# Minibinder recognition of the Cyanophora paradoxa SepF homolog

A phenylalanine, set among aliphatic side chains on a group of β-strands, marks the binding site on the cell division protein SepF homolog from Cyanophora paradoxa. Its partner here is a minibinder of 73 residues.

Target sequence: MTFDYTNSFYNYDQYNNKKFDIVVLKPLKEEEIEYYLMQSLDALRINKAVVFNFEHIDYPLAQRILDSLAGATYALGGDKTCIREKLYFFVPKTVKLQAPNNETPSFF

Starting binder: SPEDDFVGILKDEFEEGPEEIVFVMFAGTLYVYMLDEIDELIEELEEKAKRVDEESRRRLLNIIEILKRIRDQ

Predicted complex (target, then binder):
Amino acid sequence: MTFDYTNSFYNYDQYNNKKFDIVVLKPLKEEEIEYYLMQSLDALRINKAVVFNFEHIDYPLAQRILDSLAGATYALGGDKTCIREKLYFFVPKTVKLQAPNNETPSFF
Amino acid sequence: SPEDDFVGILKDEFEEGPEEIVFVMFAGTLYVYMLDEIDELIEELEEKAKRVDEESRRRLLNIIEILKRIRDQ
Repeated sequence: MTFDYTNSFYNYDQYNNKKFDIVVLKPLKEEEIEYYLMQSLDALRINKAVVFNFEHIDYPLAQRILDSLAGATYALGGDKTCIREKLYFFVPKTVKLQAPNNETPSFF
Repeated sequence: SPEDDFVGILKDEFEEGPEEIVFVMFAGTLYVYMLDEIDELIEELEEKAKRVDEESRRRLLNIIEILKRIRDQ
């Protein structure tokens, strides 16, 4: 399965030589969702952050997958935040997450 | 790598338009801000620089300089 992002993975600022350990996932079809869920968990287990974009997934399925991913992230010791509607960041246990003080809806 | 500090930008098409997200890793904390909030991120890091040791301050000031270059492009 291939990602359908144009310029979606990373535009790294050339002023910094460090690698950026973030995986960006944007399912386009509901049949892709379980694959991307597994990719998210694999990334978190190896200490990579995950950006998950639910833009193309309708509400009931999106909420169920988000709840599953949030629960699994918590079980792995990680954390999450909603940056904007349908765009979520998940971090592994080795990383503390800091985002602006914008309130986001609770999933639980 | 023993050096975990970084600054990165994610540029992607969201909801009919481009979105840019700025990432900073410093001392085990990943800061995640929309690009249009970059002044808020810079202010946060400038305040943190006042409360840390000299080595950490040098690292933060370098990050802040990079962020200011990004903002001013």

That phenylalanine, target Phe89, initially meets binder Phe23 and Val32, while the binder's third strand pairs with the backbone of target Lys96 and Gln98. Each mutant is made from the best binder so far, called the baseline, and compared with it. All structures are models, and every effect on binding is a computed estimate that no experiment has tested.

1. The first mutant is E3D/I9V/K11R/F14I. Loop residue Glu3 rests on target Lys18, Ile9 and Lys11 in the first strand graze the target's N-terminal segment, and loop residue Phe14 lies against target Asn53 and Leu87. The substitutions are predicted to make the binder looser than the baseline. The pose moves, Val9 and Arg11 pair with the backbone of target Asp13 and Asn11, and Ile14 hardly reaches the target. Lost packing may outweigh the new hydrogen bonds.

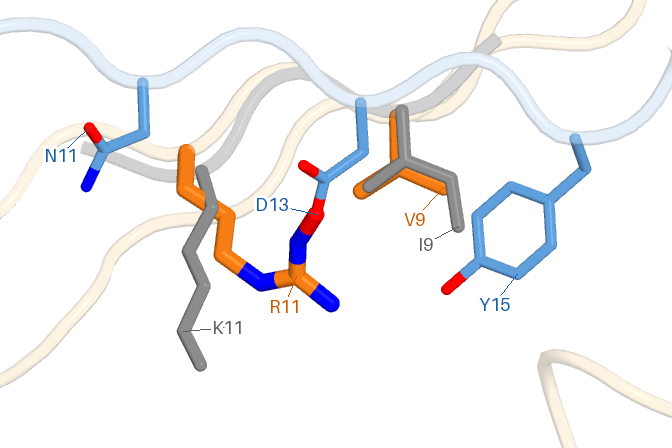
I9V and K11R beside target Asn11, Asp13 and Tyr15, with old side chains gray, new ones orange and target residues blue. Only one of the repeated predictions is pictured each time, with dashes for its possible hydrogen bonds; a bond that most other predictions lack is treated as absent in the text.

2. D5E lengthens a loop aspartate that only brushes target Asn16 and Lys18. Given this substitution, the binder is expected to bind no differently. Glu5 touches target Tyr12 and makes a backbone hydrogen bond to target Asn16, but such contacts between loops may be worth little.

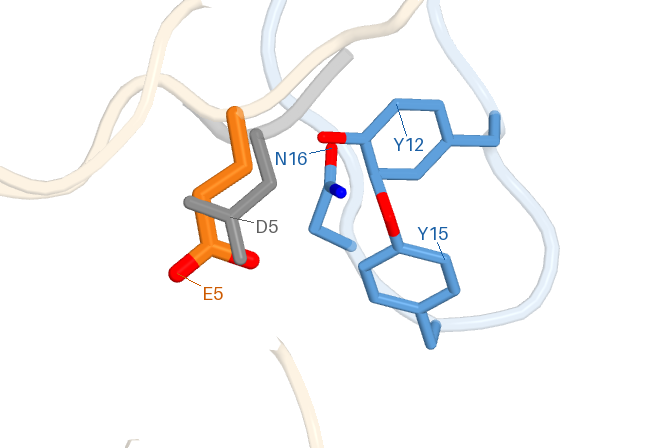
D5E near target Tyr12, Tyr15 and Asn16, with the old binder laid onto the new pose.

3. G28F adds a ring just before the third strand, where the glycine backbone hydrogen-bonds to that of target Lys96. The mutant's predicted binding falls far below the baseline's. No reliable pose emerges; plausibly the turn needs glycine's backbone freedom or has no room for a ring.

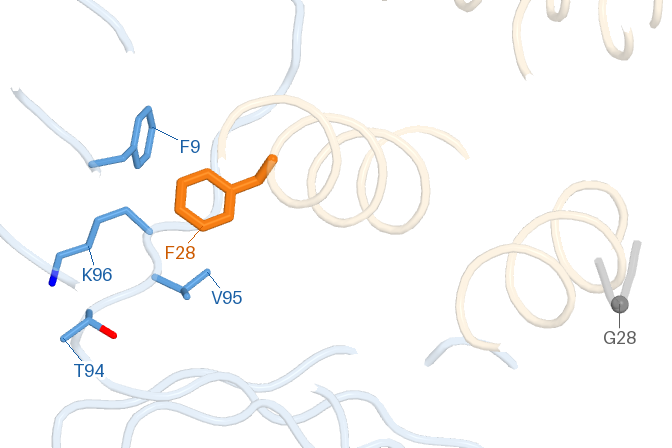
G28F near target Phe9, Val95 and Lys96, with the old binder laid onto the new pose.

4. I9V/Y33R/R69K alters the lightly engaged Ile9, third-strand Tyr33 on target Ala99 and Pro100, and second-helix Arg69 on target Tyr15. Computed affinity turns out about unchanged. Val9 pairs with target Tyr10, Arg33 hydrogen-bonds to target Gln98, and Lys69 holds no lasting contact. The gains and losses may cancel.

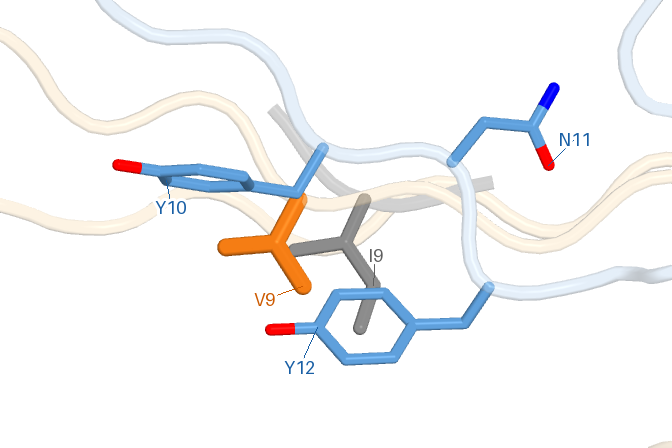
I9V beside target Tyr10, Asn11 and Tyr12.

5. K11N/E15Y/Y31G/R69L revisits Lys11 and Arg69, and also replaces loop Glu15, which has a backbone hydrogen bond to target Glu55, and third-strand Tyr31, which lies on target Gln98. The set is predicted to make the binder neither tighter nor looser. In a shifted pose, binder Asn11 pairs with target Ser8 and binder Tyr15 covers target Glu55, Arg84 and Leu87, perhaps offsetting the contact surrendered at binder positions 31 and 69.

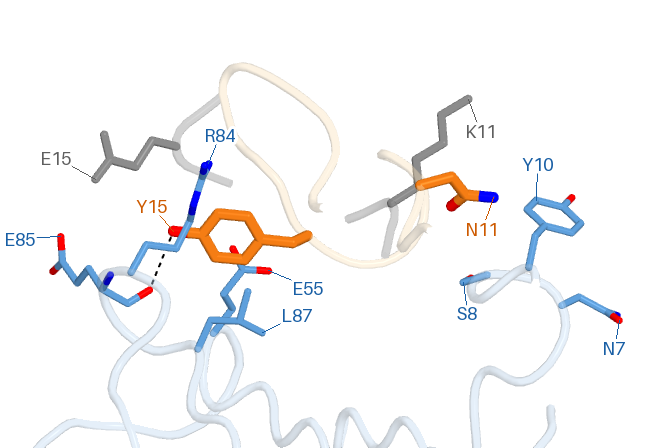
E15Y and K11N near target Ser8, Tyr10, Glu55, Arg84 and Leu87, with the old binder laid onto the new pose.

6. E3D/F23M/E37Y changes Glu3 on target Lys18, second-strand Phe23 on target Phe20, Ile22 and Phe89, and loop Glu37 on target Pro100. With these substitutions the binder is predicted to bind better, and all three enter the baseline. Met23 meets target Tyr12 and Phe89, while Asp3 and Tyr37 have no steady partner. A flexible chain may fit beside target Phe89 more easily than a ring, although F23M is not tested alone.

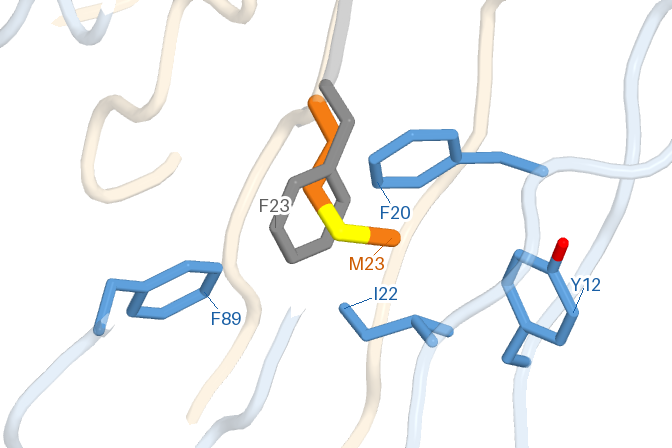
F23M among target Tyr12, Phe20, Ile22 and Phe89.

7. D5E/E19L/Y37M replaces Asp5, now with a backbone hydrogen bond to target Asn16, second-strand Glu19, salt-bridged to target Arg84, and the unengaged Tyr37. The mutant's modeled binding parallels the baseline's. Glu5, Leu19 and Met37 reach target Tyr15, Leu87 and Pro100, respectively. The added packing may compensate for the missing ion pair.

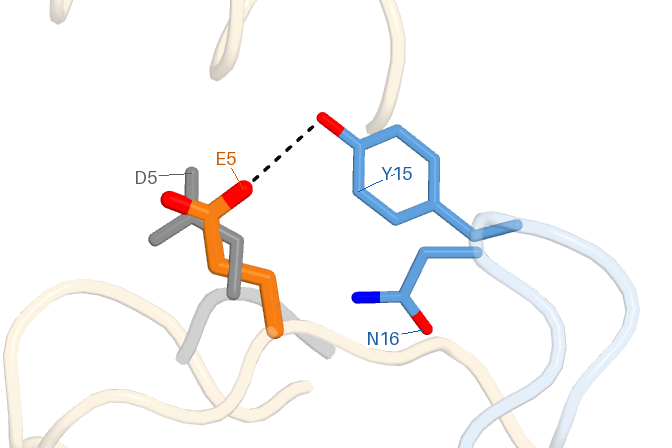
D5E beside target Tyr15 and Asn16.

8. E16D/E19L/M23L/A27R changes two loop residues without steady contacts, Glu16 and Ala27, along with Glu19 on target Arg84 and Met23 on target Tyr12 and Phe89. Predicted affinity stays about level. The binder shifts, Leu23 meets target Phe9 and Phe89, Leu19 lies on target Leu87, and Arg27 remains free. Asp16 takes over the salt bridge to target Arg84, so one acid may simply stand in for another.

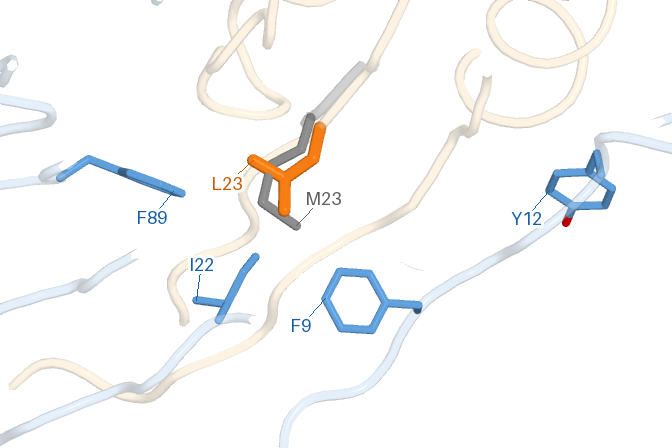
M23L among target Phe9, Tyr12, Ile22 and Phe89.

9. In D3E/D12L/E16D/M34P, the outgoing Asp3 and Glu16 lack steady partners, and third-strand Met34 touches target Ile83. First-strand Asp12 bonds to target Lys26 and Asn53 but sits near the like charge of target Glu55. The set is predicted to make a tighter binder and becomes the baseline. In an altered pose, Leu12 nestles against target Val24, Val51 and Leu87, Asp16 salt-bridges target Arg84, Pro34 meets target Pro100, and Glu3 makes a backbone hydrogen bond to target Lys18. Covering a nonpolar patch while removing a repulsion is a plausible cause, though the four effects cannot be separated.

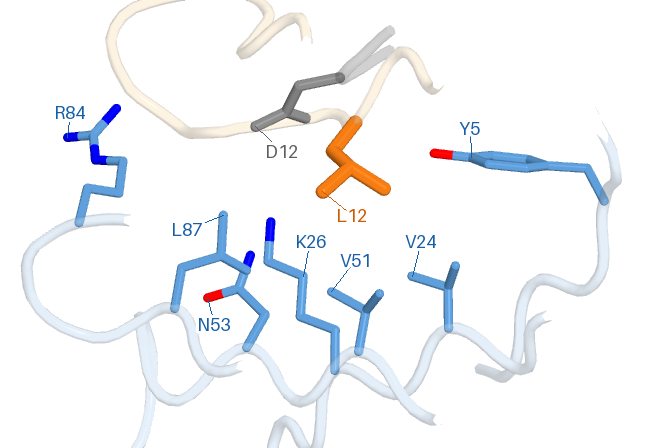
D12L among target Val24, Lys26, Val51, Asn53 and Leu87.

10. F6L/I9Y/V32F alters first-strand Phe6 on target Phe20, the currently unengaged Ile9, and Val32, which fits against target Ile83, Phe89 and Leu97 while pairing with target Gln98. So changed, the binder is expected to bind far worse. The complex cannot be modeled with confidence, so contacts offer no explanation. Crowding at binder position 32 is one possibility, and loss of the Phe6 ring another.

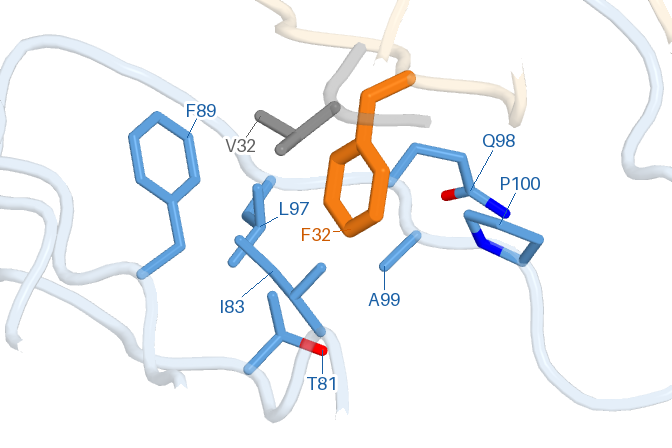
V32F among target Ile83, Phe89, Leu97 and Gln98.

11. E3D/G8I/L12K replaces Glu3 at target Lys18, first-strand Gly8, which has no regular partner, and Leu12 on target Val24, Val51 and Leu87. The mutant's predicted binding underperforms the baseline by a wide margin. The pose changes, with Asp3 at target Asn16, Ile8 on target Tyr12 and Lys12 against target Phe9 and Val24, while binder Phe14 leaves target Asn53 and Glu55. A charge on that nonpolar surface is probably costly, though G8I may contribute.

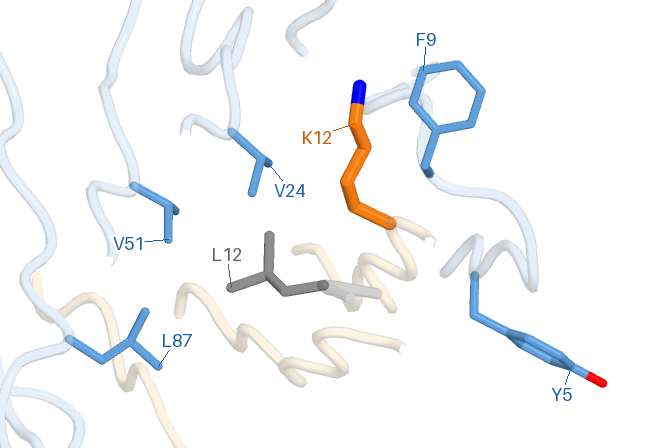
L12K among target Phe9, Val24, Val51 and Leu87.

12. M23L alone replaces the methionine, which now lies on target Ile22 and Phe89. Computed affinity turns out higher, and Leu23 joins the baseline. It touches both Phe9 and Phe89 of the target, suggesting that a compact, branched chain fits these rings well. The same substitution brings no net predicted gain in mutant 8, where its companions or the different baseline may mask it.

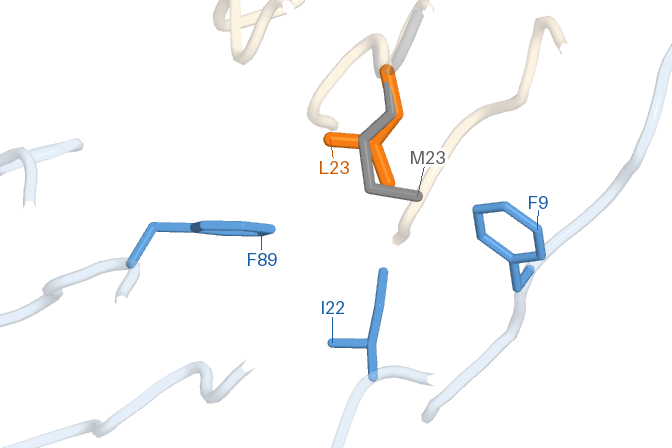
M23L beside target Phe9, Ile22 and Phe89.

13. V7L/L30Y/Y33K changes first-strand Val7, paired with target Tyr12, and two third-strand residues: Leu30 on target Phe20 and Phe89, and Tyr33 along target Gln98 to Pro100. The substitutions are predicted to make a much looser binder. Leu7 touches target Tyr12 without pairing, and Lys33 trades packing for a hydrogen bond to target Asn101. Tyr30 keeps its backbone bonds and meets target Ile22, Phe89 and Val95, but binder Leu12, Leu23 and Met25 each lose a nonpolar partner. The larger, more polar ring may disturb the center of the interface.

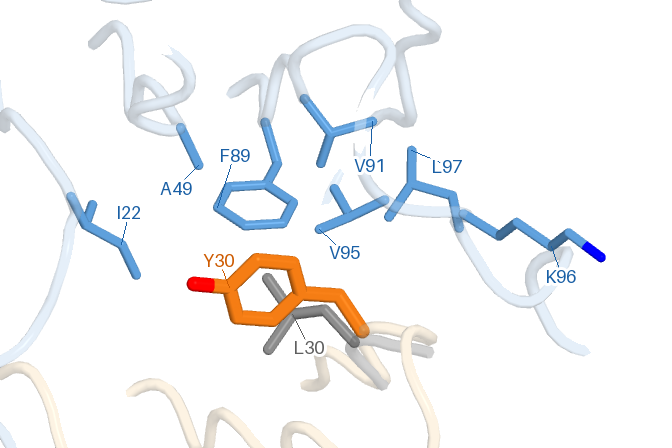
L30Y among target Ile22, Phe89, Val95 and Lys96.

14. Y31H/I66N/I70V replaces Tyr31 on target Gln98 and two second-helix isoleucines on target Tyr12, of which Ile66 also touches target Asp13. Given these substitutions, the binder is expected to bind much worse. His31 and Asn66 hydrogen-bond to target Gln98 and Asp13, respectively, and Val70 stays on target Tyr12, but the pose shifts. Thinner nonpolar support for that tyrosine, or a less stable helix, could be responsible.

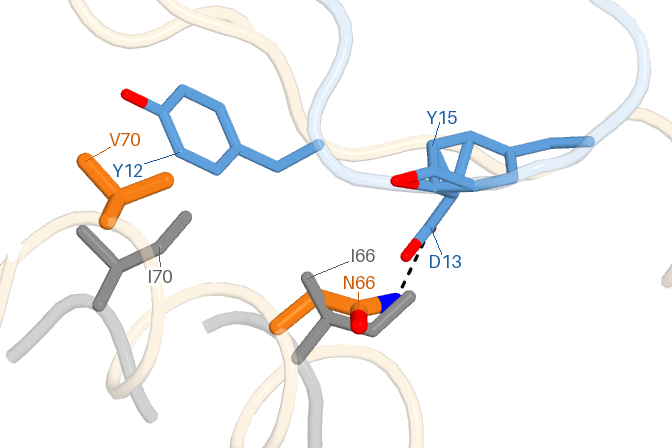
I66N and I70V beside target Tyr12, Asp13 and Tyr15.

15. E19I/V32I/Y37M alters Glu19 at target Arg84, Val32 on target Ile83, Phe89 and Leu97, and Tyr37, now on target Pro100. The mutant's expected binding roughly matches the baseline's. Ile19 and Met37 keep those neighbors, although Ile19 cannot form a salt bridge. Ile32 retains its backbone pairing and its hold on target Phe89 and Leu97, so one extra carbon seems tolerable.

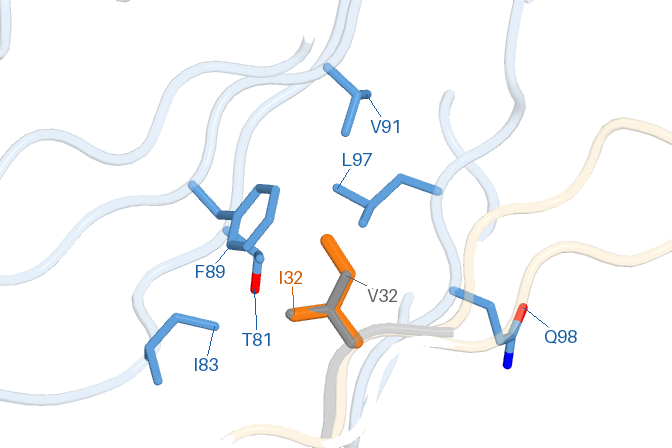
V32I among target Ile83, Phe89, Leu97 and Gln98.

16. F14L/I21T/Y37M changes Phe14 on target Asn53, Glu55, Arg84 and Leu87, second-strand Ile21 on target Ile83, and Tyr37 on target Pro100. Predicted affinity is essentially unchanged. Thr21 scarcely reaches its neighbor, Met37 stays on the proline, and Leu14 keeps all its partners except target Asn53. Leucine apparently does much of the ring's job, unlike isoleucine in the different setting of mutant 1.

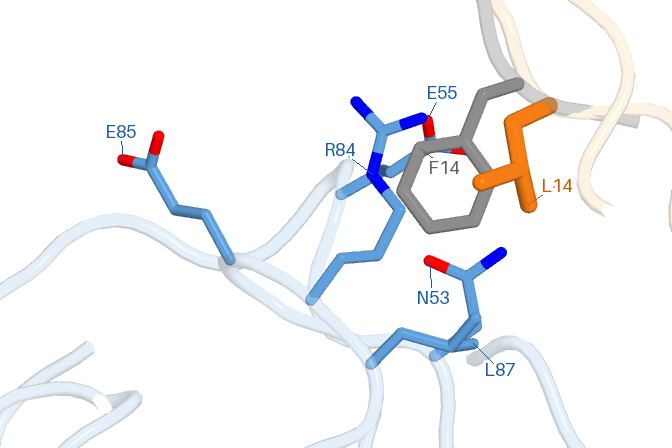
F14L among target Asn53, Glu55, Arg84 and Leu87.

17. Y31S removes the third-strand ring that lies on target Gln98. It is predicted to leave the binder neither tighter nor looser than the baseline. Ser31 still touches that glutamine. Together with the glycine in mutant 5, this suggests that the ring is dispensable and that the helix substitutions are the likelier source of the predicted loss in mutant 14.

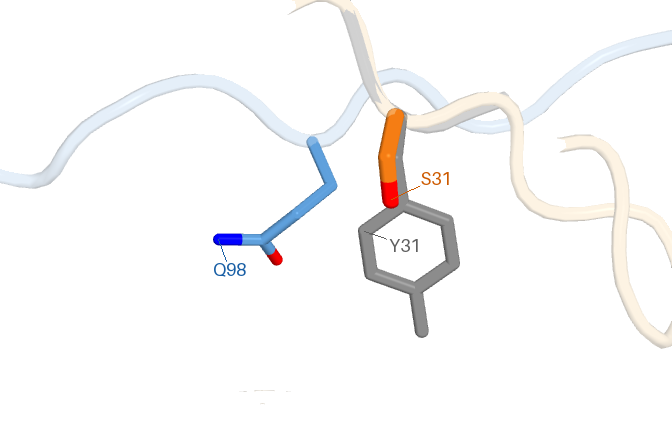
Y31S beside target Gln98.

The best design overall is mutant 12, which differs from the start by D12L/E16D/F23L/M34P/E37Y. It is predicted to bind far better than the starting binder, and its interface is modeled with confidence.

Final binder: SPEDDFVGILKLEFEDGPEEIVLVMFAGTLYVYPLDYIDELIEELEEKAKRVDEESRRRLLNIIEILKRIRDQ

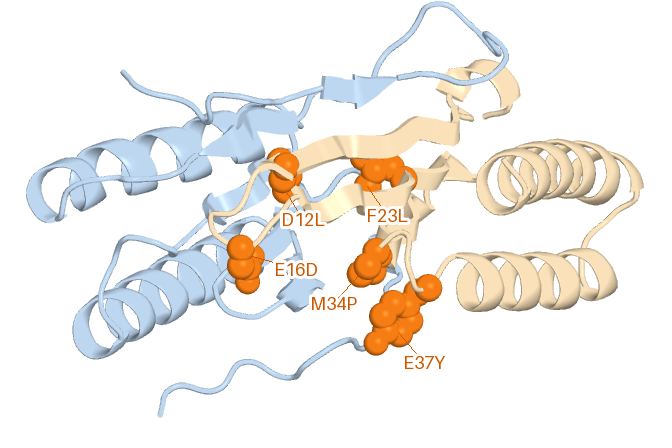
The final complex, with the target pale blue, the binder pale orange and side chains that differ from the start as orange spheres.

The predictions favor a binder that combines backbone pairing with a closely fitted nonpolar center. Binder Gly28, Leu30 and Val32 pair with the target strand at Lys96 and Gln98, and binder Val7 pairs with target Tyr12. Around target Phe89, medium aliphatic side chains fare best: leucine at binder positions 23 and 30, and valine or isoleucine at 32. The favored designs also place Leu12 on target Val24 and Leu87, phenylalanine or leucine at 14 beside it, Phe6 on target Phe20, and Ile66 and Ile70 on target Tyr12. An acid at binder position 16 or 19 complements target Arg84, while binder positions 31 and 37 accept varied side chains.

The predictions argue most directly against phenylalanine in place of binder Gly28. With less certainty, because these substitutions come in groups, they also disfavor aromatic rings at binder positions 30 and 32, a charge at 12, and smaller or more polar residues at 66 and 70.